User: The target is the ribosome assembly RNA-binding protein YhbY from Bacillota.

Target sequence: MTSKQRAKLRSLAMKTEPIYQIGKGGVSAAMLEGLSAALEKRELIKITVLRTCEQKASQIIEALARQLNAEPVTAVGNKIVLYRRSANENIEHIEF

Starting nanobody, numbered sequentially: QVQLQESGGGLVQPGGSLRLSCAASGFTFSTLLMNWVRQAPGEGREWVSSITLNGDRKYYADSVKGRFTIARDNVKNTLYLLMDSLKSDDTAVYYCARQVRLFGSDPEENFSWGQGTQVTVSS

A model of the two together, with the target as the first chain:
């Protein structure tokens, strides 16, 4: 992923509302399945890391990116952003 | 009903090879990162290897790098572990594992396991 592509994704992420929260209980299997489905539908998702979470956003984004086979876009403050191109040909893909 | 069933273990001499298999059902196998973990007698469970949902990335513990290969077949819903150059330290019950939680307070509750398959490496 080029610097230009990453900058575009960060710009889109500024307008993206968080769709999930991660807290003390970590990330459940149901949440992982939901995140994977959201990536397939939206390609770019934002997640809030609550203060009760013991792990840093940088650790969480790396683990999620691995679990979901996604690109880690940004981990700033209490927000993380992931990208994965959808295999669904019938959605409006993010273009670079 | 999530089911994970490991097979392919056995008794093997040092330097030998084995191929472990894990048949999965009751969940959408192709959407999840899958794992192998092992447990030696009297020890906790040790992560061995992981593979991403489409198989394009593979991760290994330092203790098995270069000797073990993880693979998956999303059509057959099967996970594999190809083990080469086996050592006595590899003696353990090997488990196919689905990630149930990330960053749970109890590491043993972060995974859902099969029955396990025994691998014994003895001279």
């Amino acid at each position: 992923m080029t610097s230009k592509q990453r900058a575009k994704l960060r710009s889109l992420a500024m307008k993206t509302e968080p769709i999930y929260q991660i807290g003390k209980g970590g990330v459940s299997a149901a949440m992982l399945e939901g995140l994977s489905a959201a990536l397939e539908k939206r390609e770019l998702i934002k997640i809030t890391v609550l203060r009760t979470c013991e792990q840093k956003a940088s650790q969480i984004i790396e683990a999620l990116a691995r679990q979901l086979n996604a690109e880690p876009v940004t981990a700033v403050g209490n927000k993380i952003v992931l990208y994965r191109r959808s295999a669904n040909e019938n959605i409006e893909h993010i273009e670079f | 009903q999530v089911q994970l069933q490991e097979s392919g273990g056995g008794l093997v001499q040092p330097g030998g090879s084995l191929r472990l298999s894990c048949a999965a059902s009751g969940f959408t196998f192709s959407t999840l990162l899958m794992n192998w973990v092992r447990q030696a007698p009297g020890e906790g469970r040790e992560w061995v290897s992981s593979i991403t949902l489409n198989g394009d990335r593979k991760y290994y513990a330092d203790s098995v790098k270069g000797r073990f290969t993880i693979a998956r077949d999303n059509v057959k819903n099967t996970l594999y572990l190809l083990m080469d150059s086996l050592k006595s330290d590899d003696t353990a019950v090997y488990y196919c594992a689905r990630q149930v939680r990330l960053f749970g307070s109890d590491p043993e509750e972060n995974f859902s396991w099969g029955q396990g398959t025994q691998v014994t490496v003895s001279s």

All structures and binding effects here are predictions, and none of these binders has been made or assayed.

What does L53H do?

Model: Predicted binding improves, making this design the reference for the next comparison. In CDR2, L53 lies against target L68 and N69, whereas histidine meets N69 and R84, polar neighbors that may suit it better. Binder L32 gains contact with target E33, while binder L33 and R57 lose target R66 and E71, respectively.

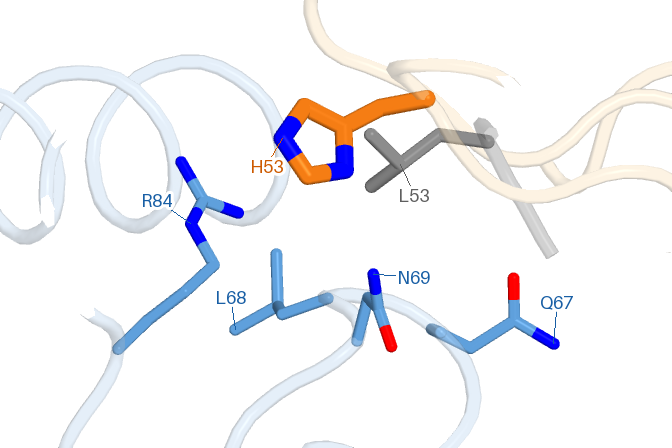
L53H beside target L68, N69 and R84, with the old side chain gray, the new one orange and the target blue. In every panel, a dashed line is a polar contact in that particular model; the text goes by what most predictions agree on, which may be fewer bonds.

User: What about L33P+D106N?

Model: Predicted binding is unchanged, so the reference stays. Proline in CDR1 touches target Q67 as leucine does, and CDR3 position 106 has no lasting target contact with either side chain.

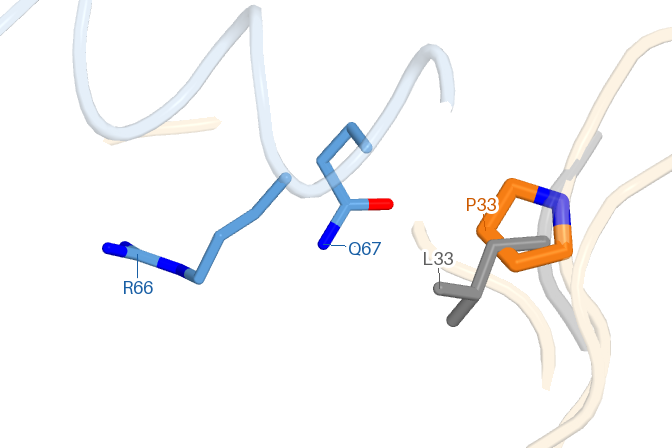
L33P beside target R66 and Q67.

User: And D56G+R101G?

Model: This design ranks worse. The glycines give up hydrogen bonds from D56 to target N69 and from R101 to the target G25 backbone. Binder L102 also loses its backbone bond to target V27. Glycine may loosen CDR3, though either change could be responsible.

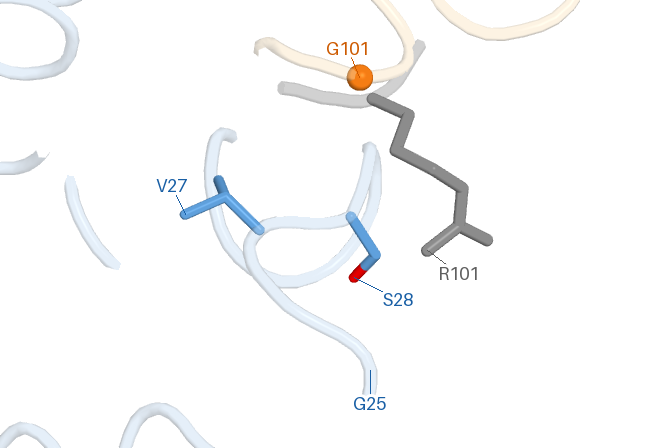
R101G near target G25, V27 and S28.

User: How does L33P fare alone?

Model: It ranks level with the reference and is not kept. Contact with target Q67 persists, suggesting that either nonpolar side chain serves there.

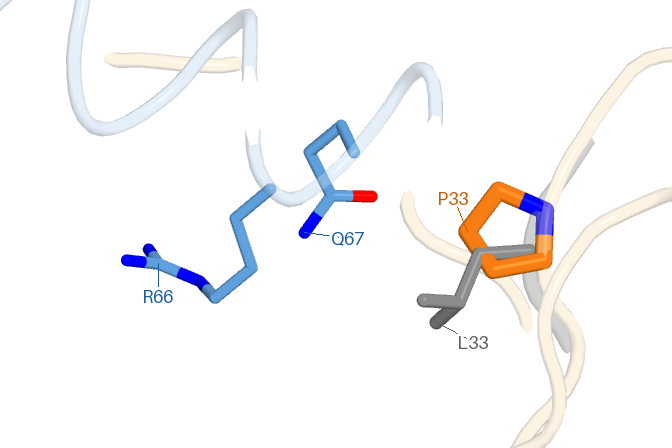
L33P with target R66 and Q67.

User: What happens with T52L+H53Y?

Model: The calculation strongly disfavors it. In the reference, both residues touch target N69, and H53 also reaches target R84. Larger side chains might crowd this spot, but the binder cannot be placed reliably, so its new contacts are unknown.

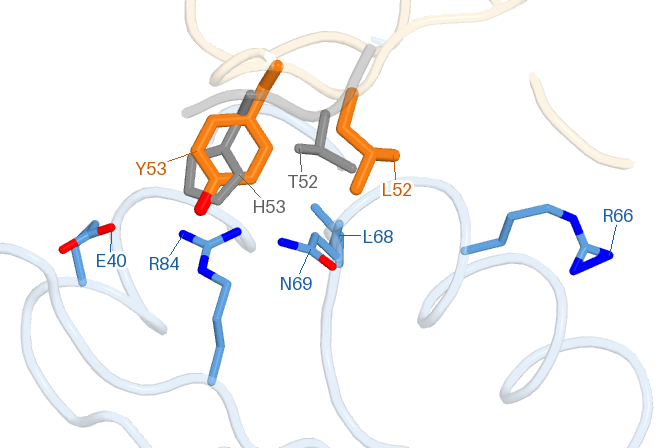
T52L+H53Y with target E40, N69 and R84.

User: And L33I+F103Q?

Model: Predicted binding is greatly reduced. Isoleucine retains contact with target Q67. In CDR3, F103 rests on target Q55, I60 and A63; glutamine keeps Q55 but trades the others for target G26 and a hydrogen bond to the V27 backbone. Binder L102 also loses target Q67. Lost hydrophobic packing is a plausible cause, although F103Q is not isolated.

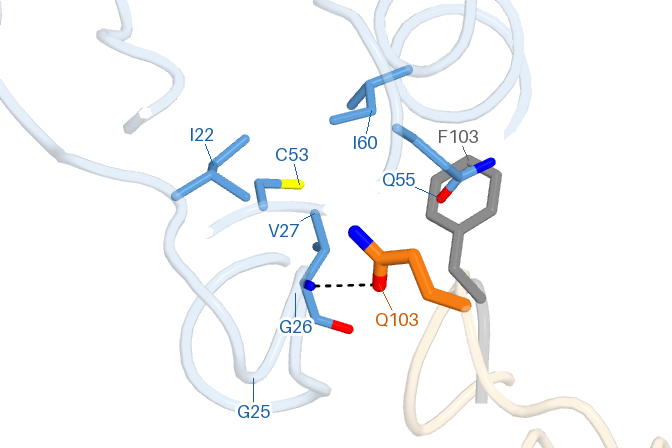
F103Q among target G26, V27, Q55 and I60.

User: What does T31L+L33P do?

Model: It scores far above the reference and replaces it. In CDR1, L31 preserves threonine's backbone hydrogen bond to target S36 and adds packing against S36 and A37 on that helix. Binder T28 gains packing and hydrogen bonds with target E33, and P33 still touches target Q67. Since L33P alone is neutral, T31L probably drives the gain, perhaps by seating the loop against the helix.

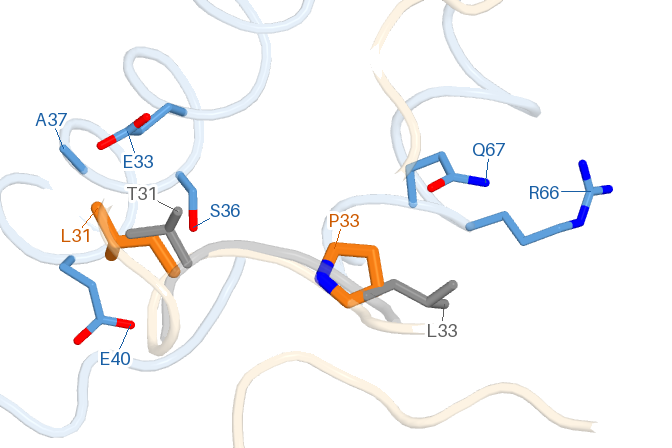
T31L+L33P with target E33, S36, A37 and Q67.

User: How about F27L+H53D?

Model: It ranks far worse. In the reference, F27 in CDR1 only grazes target E33, while H53 meets target N69 and R84. No dependable arrangement emerges for the new complex, so contacts cannot explain the drop.

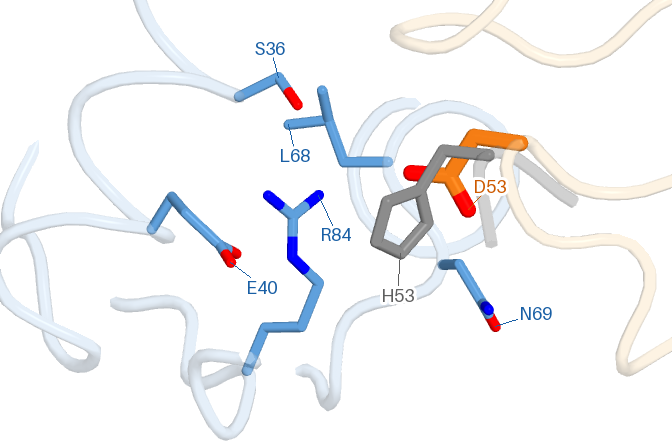
H53D with target E40, N69 and R84.

User: And L32Y+T52Q?

Model: Predicted binding falls sharply. Binder L32 touches target L32 and E33, but tyrosine keeps only E33. Q52 stays against target N69 and adds a hydrogen bond to the target R66 backbone. Although R101 gains contacts, binder T28 and L31 lose their backbone bonds to the helix, suggesting that CDR1 is displaced.

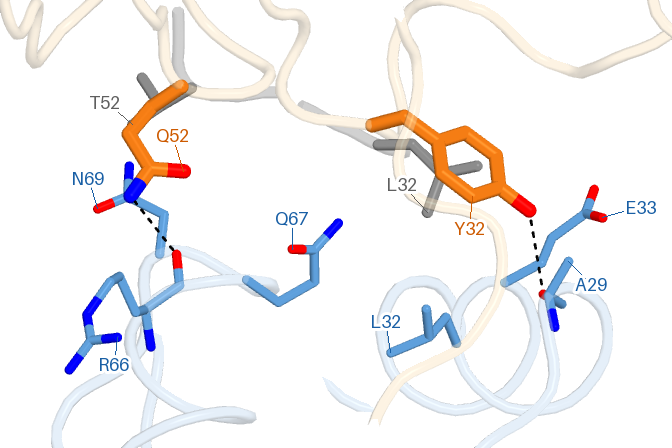
L32Y+T52Q near target L32, E33, R66 and N69.

User: What does L31Q do?

Model: This design scores far below the reference. Glutamine keeps the contacts with target S36 and A37 and even adds a hydrogen bond to S36. However, T28 loses its backbone bond and packing with target E33, and L102 loses target L64. An extra polar bond apparently cannot replace leucine's nonpolar fit.

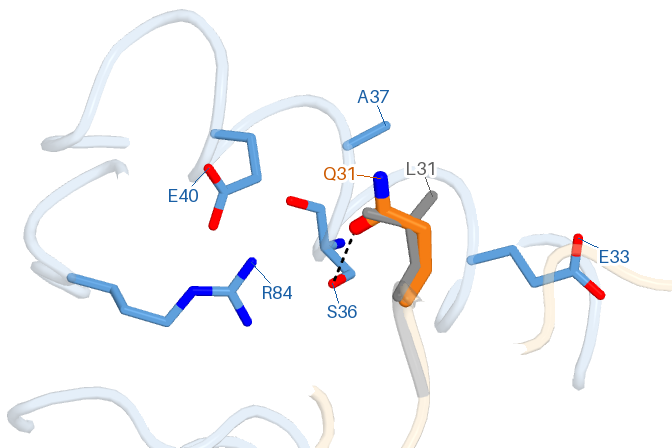
L31Q beside target E33, S36 and A37.

User: And D56S?

Model: The calculation has no real preference, and the reference stands. Serine hydrogen-bonds to target N69 as aspartate does, so this CDR2 position seems not to need a charge.

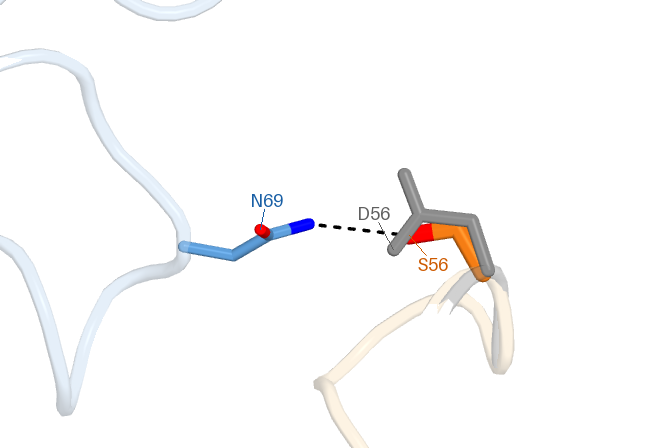
D56S beside target N69.

User: What about T52A+R57Q?

Model: It ranks about the same, and neither change is kept. Alanine still rests against target N69, and glutamine, like arginine, only brushes it. The T52 hydroxyl and R57 charge both look dispensable.

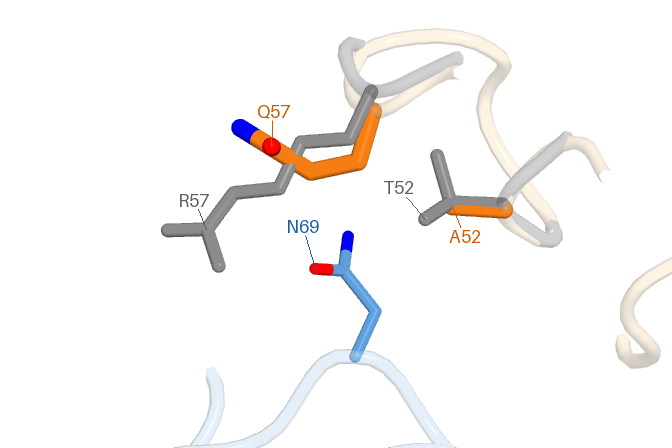
T52A+R57Q around target N69.

User: How does T28D fare?

Model: Predicted binding is reduced. T28 packs against target E33 and hydrogen-bonds to it through backbone and side chain, whereas aspartate hardly reaches it. Repulsion between the negative charges is a likely reason, and new contacts from binder L31 and R101 do not compensate.

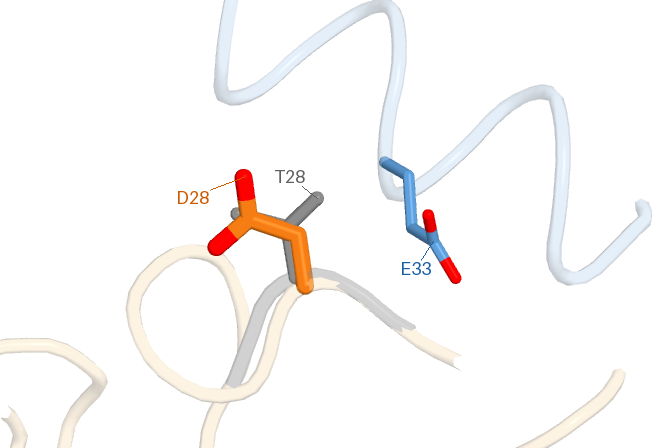
T28D beside target E33.

User: And Q99L?

Model: Predicted binding is essentially unchanged, so Q99 stays in CDR3. Leucine keeps the packing against target L32 and Q67 but cannot hydrogen-bond to Q67, which binder L102 also stops touching. Filling this space may matter more than the bond.

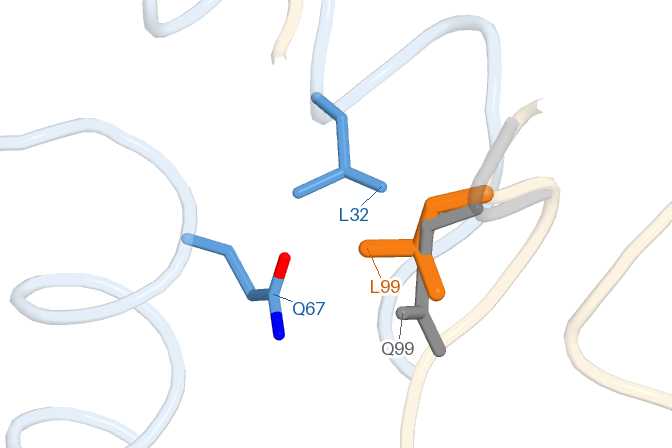
Q99L with target L32 and Q67.

User: What happens with T52D+R98V?

Model: It is strongly disfavored by the calculation. D52 adds a hydrogen bond to target N69, but binder H53 and D56 lose that residue, with H53 now bonding to target E40. In CDR3, valine loses arginine's faint contact with target A29, and binder T28 no longer packs against target E33. The CDR2 rearrangement may be costly, but the two changes cannot be separated.

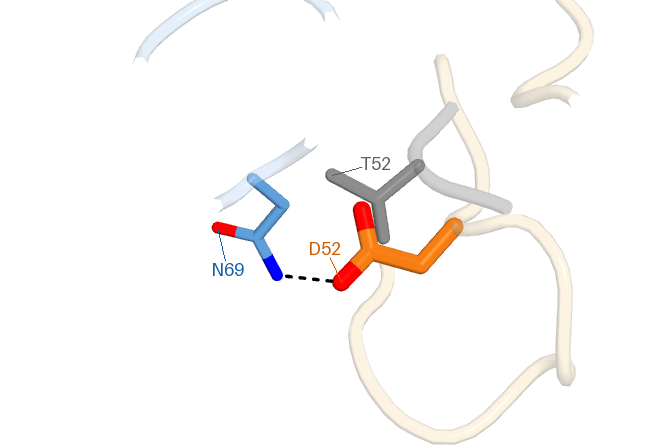
T52D beside target N69.

User: What about L31T+N54L?

Model: This design ranks far worse. Threonine keeps the backbone bond to target S36 but gives up leucine's packing on S36 and A37. Binder T28 lets go of target E33, which forms a salt bridge with binder R98. L54 loses asparagine's hydrogen bond to target N69 and merely skims target A87. Both changes may contribute.

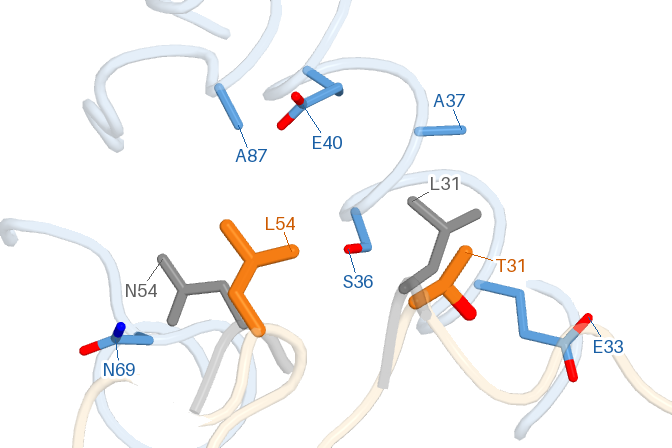
L31T+N54L with target S36, A37, N69 and A87.

User: And P33Y+H53L?

Model: It scores far below the reference. Tyrosine still touches target Q67, but L53 has only glancing contact with histidine's partners, target N69 and R84. Binder T28 loosens its hold on target E33, and L102 leaves target L64. The bulky tyrosine may shift the binder, adding to the cost of undoing L53H.

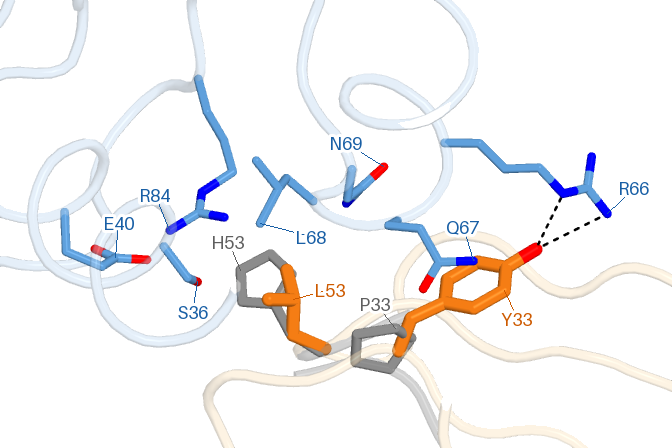
P33Y+H53L with target Q67, N69 and R84.

User: Which design ranks best overall?

Model: The one carrying T31L+L33P+L53H, whose predicted binding is far better than that of the start.

Its sequence: QVQLQESGGGLVQPGGSLRLSCAASGFTFSLLPMNWVRQAPGEGREWVSSITHNGDRKYYADSVKGRFTIARDNVKNTLYLLMDSLKSDDTAVYYCARQVRLFGSDPEENFSWGQGTQVTVSS

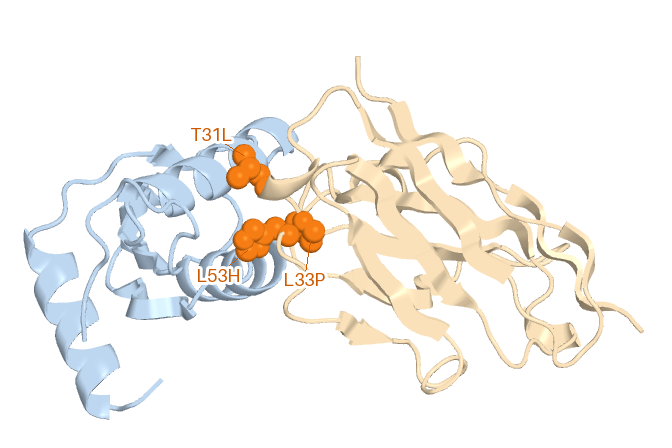
The whole final complex, with the target pale blue, the binder pale orange and the T31L+L33P+L53H side chains as orange spheres.

User: What does this target want from a binder?

Model: In CDR1, the predictions favor leucine at 31 against target S36 and A37, a neutral hydrogen-bond donor such as T28 facing target E33, and compact nonpolar residues at 32 and 33.

In CDR2, they favor histidine at 53 beside target N69 and R84, with polar side chains at 54 and 56 bonding to N69.

In CDR3, the preferred design pairs the V100 and L102 backbones with target A29 and V27, while hydrophobic L102 and F103 cover target I60, A63 and L64. There is some freedom, as D56S, Q99L and T52A+R57Q are tolerated.

The predictions argue against glutamine or threonine at 31 and aspartate at 28. Less certainly, because the changes come in pairs, they disfavor a polar residue at 103, tyrosine at 32 or 33, larger or acidic residues at 52, and glycines at 56 and 101. An added hydrogen bond does not appear to pay when the surrounding contacts are lost.